# Nanobody variants against FliS

The target is flagellar protein FliS from Actinomycetes: MASDDARARYLSDRVLTASPAQRVVMLYDRLGLDITRARAAHEADDATLAATHVSHAVQIVAELRSSLNITTWKGAQDLASLYSYLLVKLLDAGRPEGAELLPHLATIVLDLRTAWGQAADDLSDERTHAAGGHLAGRVA

Starting nanobody, numbered sequentially: QVQLQESGGGLVQAGGSLRLSCAASGSTIEYSIVGWYRQAPGKQREFVAISLERSSYDAGSVKGRFTISRDNAKNTVYLQMNSLEPEDTAVYYCNVRRGFDEYWGQGTQVTVSA

All structures and binding effects here are computed predictions, not measurements.

## 1. What do R54T and R97S do to the starting design?

They are predicted to destabilize the complex severely. The binder's R54 (CDR2) and R97 (CDR3) form salt bridges with target D111 and D78, respectively. Short, neutral replacements cannot, which may explain why no reliable binding mode emerges.

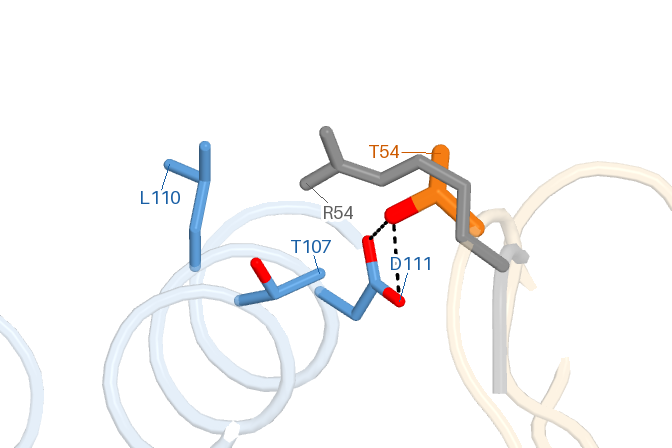
R54T near target T107, L110 and D111, with the old side chain gray, the new orange and target residues blue. Each close-up shows one of several predicted models, with close polar atoms joined by dashes; the text counts only contacts that most of the models share.

## 2. How do Y31S and G99Y compare with the start?

They bring a large predicted loss, leaving the nanobody's placement uncertain. Serine removes the CDR1 ring resting on target T114 and Q118, while tyrosine may crowd the spot where G99 grazes target W116 and A119.

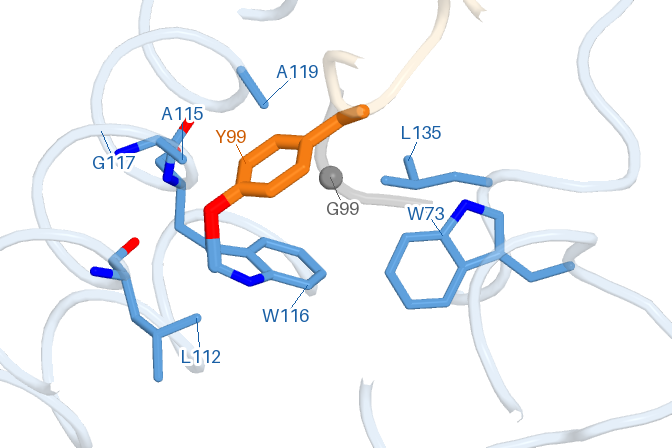
G99Y with target residues including W116 and A119.

## 3. What follows from E53D and F100Q?

Modelled binding diminishes sharply, and no dependable complex forms. The binder's E53 only skims target D111, but F100 lies against target P20, A21, W73 and W116. Polar glutamine probably suits that hydrophobic patch poorly, though neither swap is tested alone.

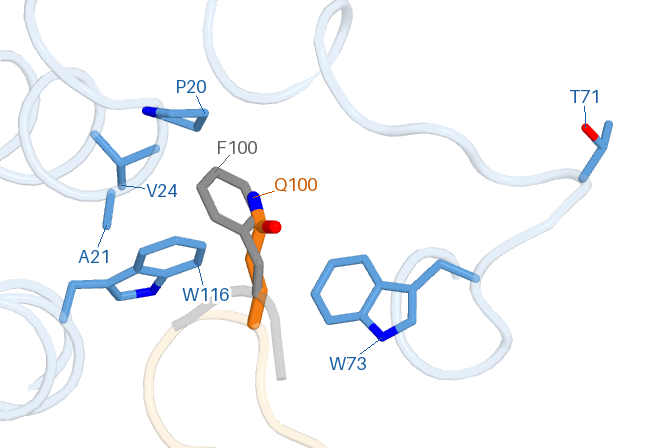
F100Q among target residues including P20, A21, W73 and W116.

## 4. How does CDR2 respond to E53V and Y57G?

The modelled interface deteriorates badly, with no trustworthy arrangement. Glycine leaves nothing to replace the binder's Y57 against target S81, L82 and Y85, plausibly costing more than the change at peripheral position 53.

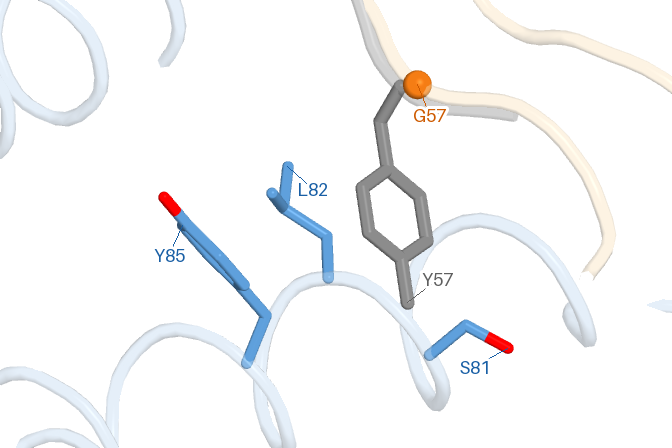
Y57G, overlaid on the earlier pose, beside target S81, L82 and Y85.

## 5. What is the effect of Y57I and E102D?

They are predicted to stabilize the complex, and this variant becomes the best design so far. I57 gives up target S81 but keeps L82 and Y85, suggesting that an aliphatic side chain suffices. The binder's I33 and L52 gain hydrophobic contacts with target L82 and I108, respectively.

This repacking may outweigh lost framework hydrogen bonds to target Q77 and D78. It may also offset the charge cost of moving from E102, which brushed target K74, to D102, which sits near target D78.

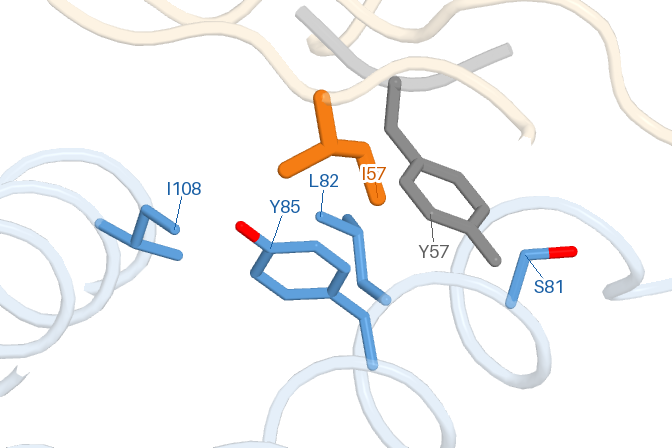
Y57I beside target S81, L82, Y85 and I108.

## 6. With I57 and D102 in place, what do S56Y and D101G do?

The result is a predicted loss. Binder position 56 only brushes target H104 with either side chain, and position 101 has no lasting target contact, so the contacts do not explain it.

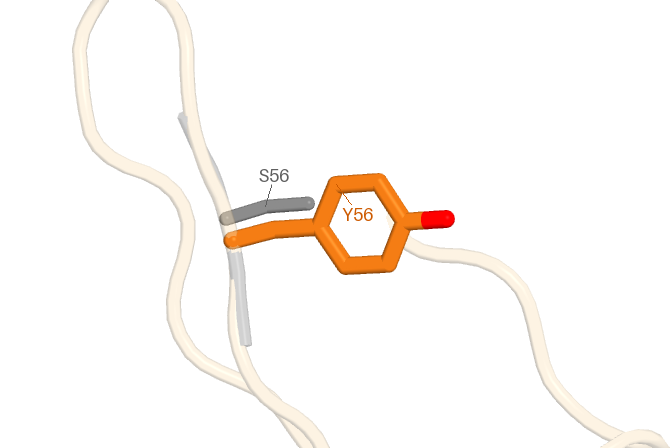
S56Y, with no target residue close enough to draw.

## 7. How do S55G and R98S fare?

They are predicted to diminish binding greatly, and no credible complex remains. The binder's S55 touches target I108 and hydrogen-bonds to D111, while R98 pairs with target D122. The swaps remove both the hydroxyl and the charge, and either could matter.

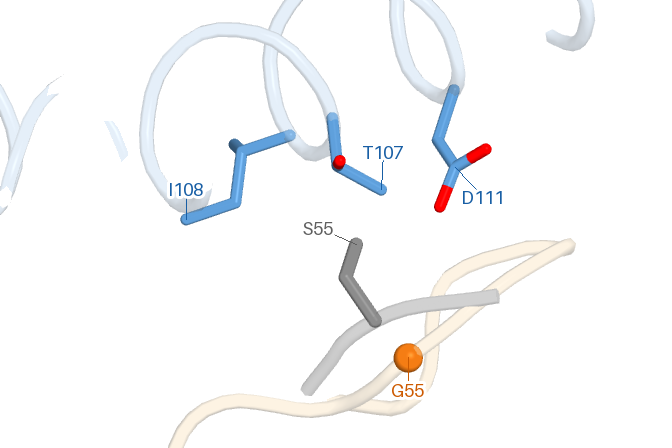
S55G, overlaid on the earlier pose, near target T107, I108 and D111.

## 8. What happens with L52I and F100W?

The modelled interface deteriorates drastically, with no reliable placement. The binder's L52 fits against target I108, D111 and L112, and F100 occupies the patch around target W116. Both replacements are hydrophobic, so altered branching or a larger ring may be the problem.

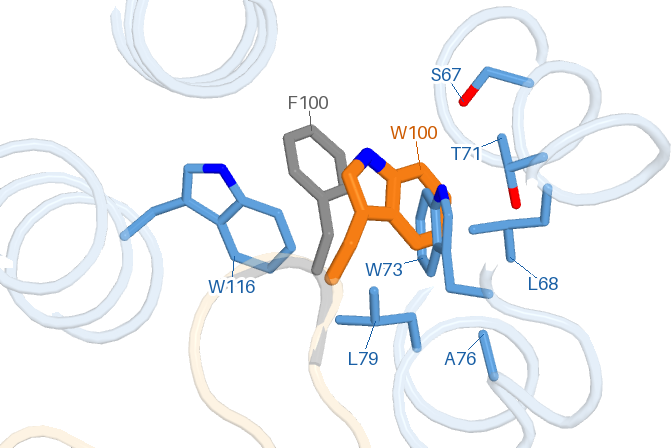
F100W, overlaid on the earlier pose, with target residues including L68, W73 and W116.

## 9. What comes of S55T and F100T?

A large predicted loss follows, and the binding mode becomes uncertain. Threonine keeps a hydroxyl at binder position 55 but adds a methyl beside target D111. At position 100, it is probably too small to cover the hydrophobic patch.

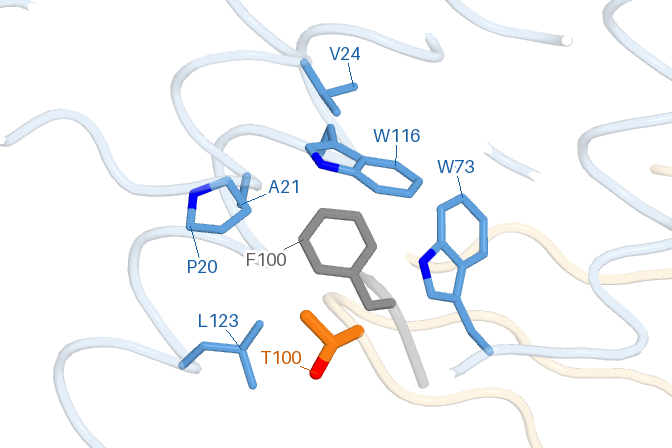
F100T, overlaid on the earlier pose, with target residues including V24, W73 and W116.

## 10. How does CDR1 respond to Y31F and I33N?

The pair is predicted to destabilize the complex strongly, leaving no convincing fit. Phenylalanine keeps the ring facing target T114 and Q118 but lacks the hydroxyl. Asparagine puts a polar amide where I33 met target L82, arguably the harsher change.

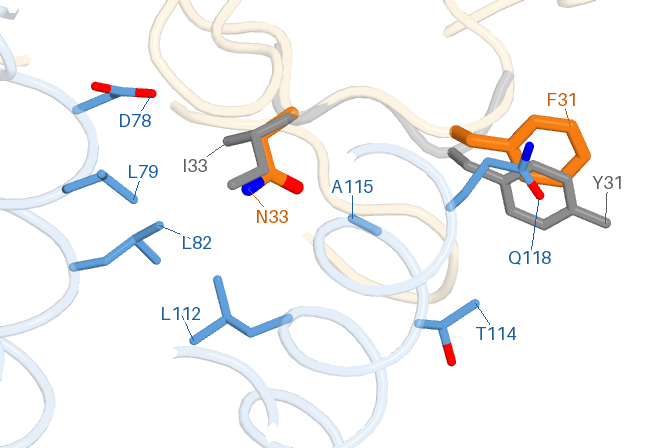
I33N and Y31F, overlaid on the earlier pose, with target residues including L82, T114 and Q118.

## 11. What do I33L and R97I do?

Predicted binding diminishes steeply, with no dependable arrangement. Leucine reshapes the binder's contact with target L82. Isoleucine cannot reproduce R97's salt bridge to target D78, and its branching may fit poorly beside L79.

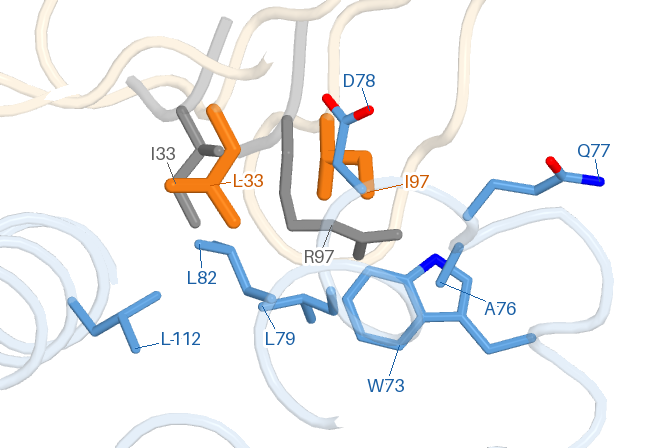
R97I and I33L with target residues including D78, L79 and L82.

## 12. Where do S56T and R97M lead?

They lead to a predicted loss. T56, like serine, just grazes target H104. M97 rests on target W73 and L79 but abandons D78, and the binder's L52 shifts from target I108 to L82. A restored hydrogen bond from binder Y37 to target D78 apparently does not compensate.

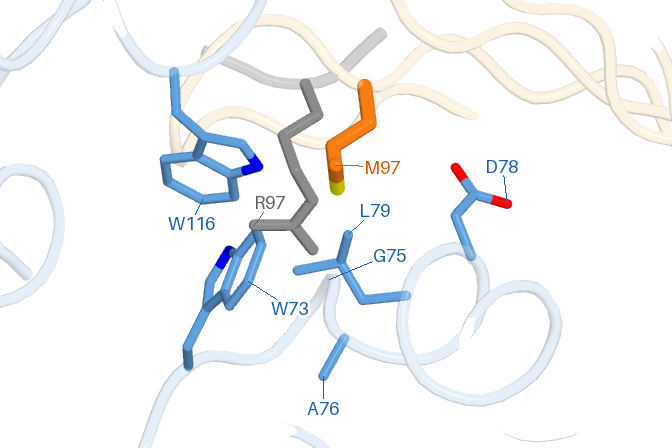
R97M with target residues including W73, D78 and L79.

## 13. How does CDR3 respond to G99D and F100H?

The modelled interface deteriorates severely, and no reliable complex appears. Aspartate adds bulk and charge where glycine skimmed target W116 and A119. Histidine keeps a ring at binder position 100, but perhaps too polar a ring for that patch.

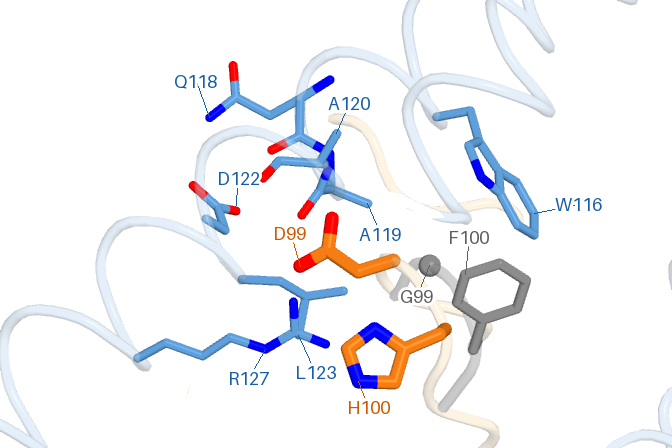
F100H and G99D, overlaid on the earlier pose, with target residues including W116, A119 and D122.

## 14. What changes with Y31H and I57Y?

They are predicted to diminish binding. H31 keeps target T114 but loses Q118. The restored Y57 hydrogen-bonds to target S81, yet the binder's I33 leaves target L82 and its L52 leaves L112. Hydrophobic packing may matter more here than the added bond.

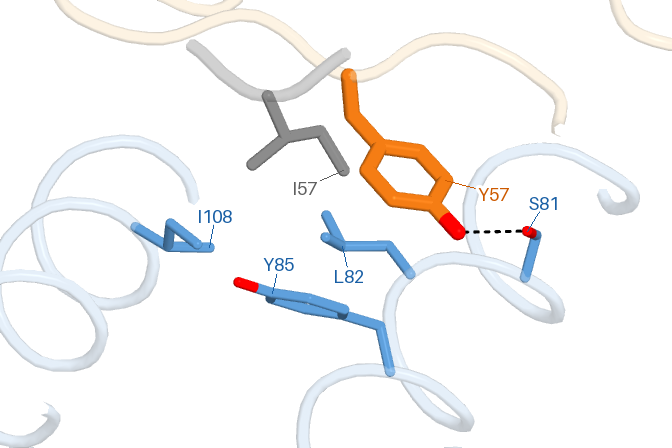
I57Y beside target S81, L82, Y85 and I108.

## 15. What is the effect of S32K and E53L?

They are predicted to boost binding, making this the best design so far. The binder's E53 sat near the like-charged target D111, so neutral leucine, which lightly touches D111 and T114, plausibly relieves repulsion. K32 just reaches target A115, whereas serine had no steady partner. The gain comes despite binder R98 losing its salt bridge to target D122.

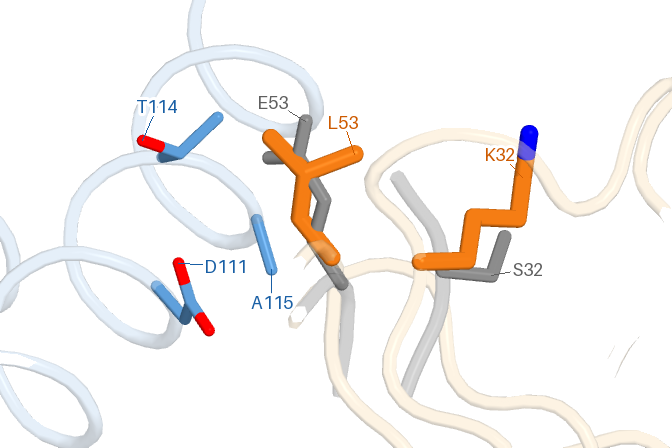
E53L and S32K near target D111, T114 and A115.

## 16. With K32 and L53 added, how do R97N and R98V fare?

The modelled interface improves, and both swaps carry forward. N97 gives up arginine's hydrogen bond to the backbone of target G75 but lies against D78 as well as L79. V98 keeps target A119 while forgoing a salt bridge to E126.

The binder's K32 now pairs with target D122, and its Y37 hydrogen-bonds to the backbone of target Q77. Shorter side chains may let the binder settle differently, with K32 supplying the positive charge.

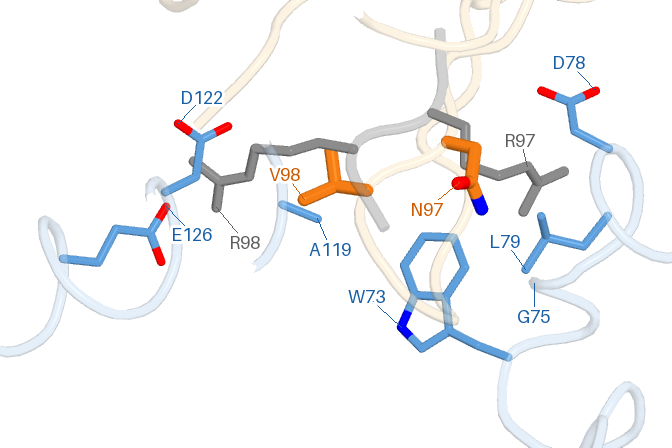
R97N and R98V with target residues including D78, L79, A119 and D122.

## 17. What do Y31K and S56Y do to the best design so far?

They cause a large predicted loss, with no credible binding mode. Lysine replaces the binder's ring on target T114 and Q118, while position 56 only brushes target H104. S56Y accompanied a milder loss in variant 6, which points tentatively to Y31K.

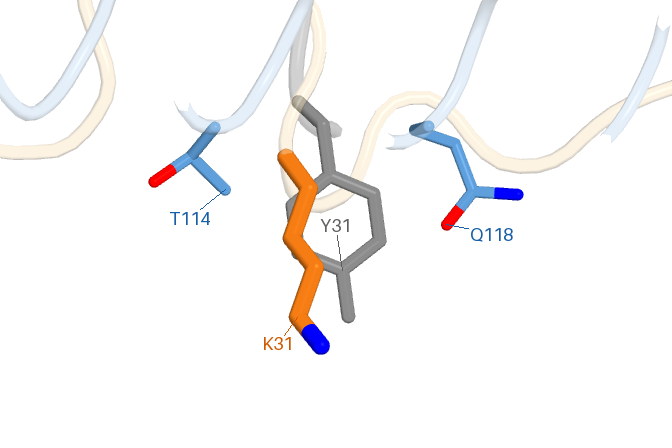
Y31K beside target T114 and Q118.

## 18. What follows from L53M and I57T?

They are predicted to destabilize the complex heavily, leaving its arrangement uncertain. Methionine changes a marginal contact with target D111 and T114. Threonine offers target L82 and Y85 less hydrophobic surface than I57, making it the likelier cause.

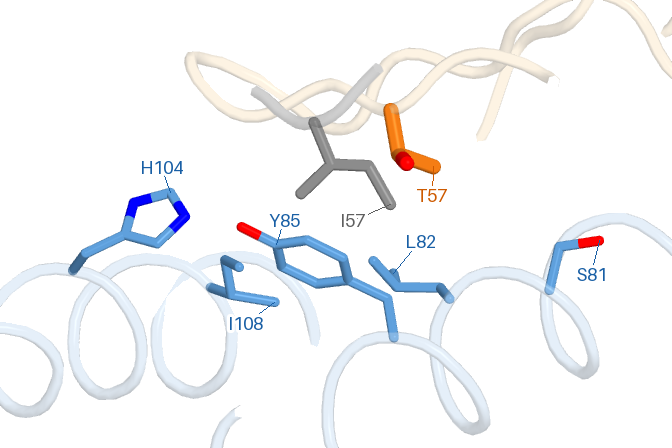
I57T with target residues including L82, Y85 and I108.

## What does FliS want from a binder?

Variant 16 is the best overall. It carries S32K, E53L, Y57I, R97N, R98V and E102D, with a confidently modelled interface and a large predicted gain over the start.

Final sequence: QVQLQESGGGLVQAGGSLRLSCAASGSTIEYKIVGWYRQAPGKQREFVAISLLRSSIDAGSVKGRFTISRDNAKNTVYLQMNSLEPEDTAVYYCNVNVGFDDYWGQGTQVTVSA

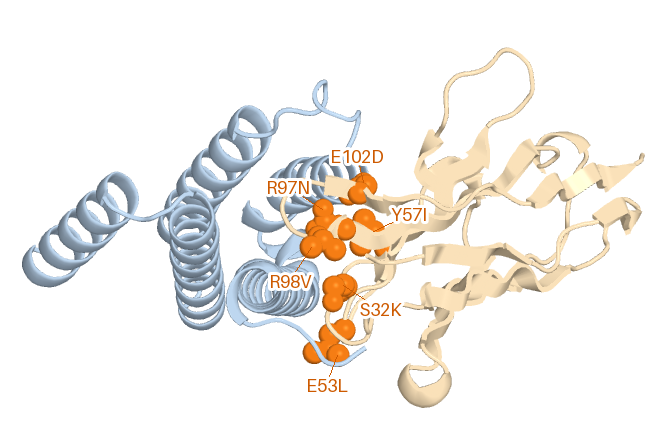
The final complex, with the target pale blue, the binder pale orange and changed side chains as orange spheres.

The predictions favor hydrophobic cover for the target's helices: binder I33, I50, L52 and I57 around target L82, and Y31 on target T114 and Q118. Binder F100 finishes against target V24, L68 and W116, and every variant replacing it fares far worse in prediction.

They also favor polar partners for the target's aspartates: binder R54 and S55 for D111, K32 for D122, and Y37 and N95 for D78. With K32 present, compact N97 and V98 are preferred to the arginine pair.

The predictions argue against an acid at binder position 53, bulk at 99, and small or polar replacements at 33, 57 and 100. Because swaps always came in pairs, each single-position preference remains an inference.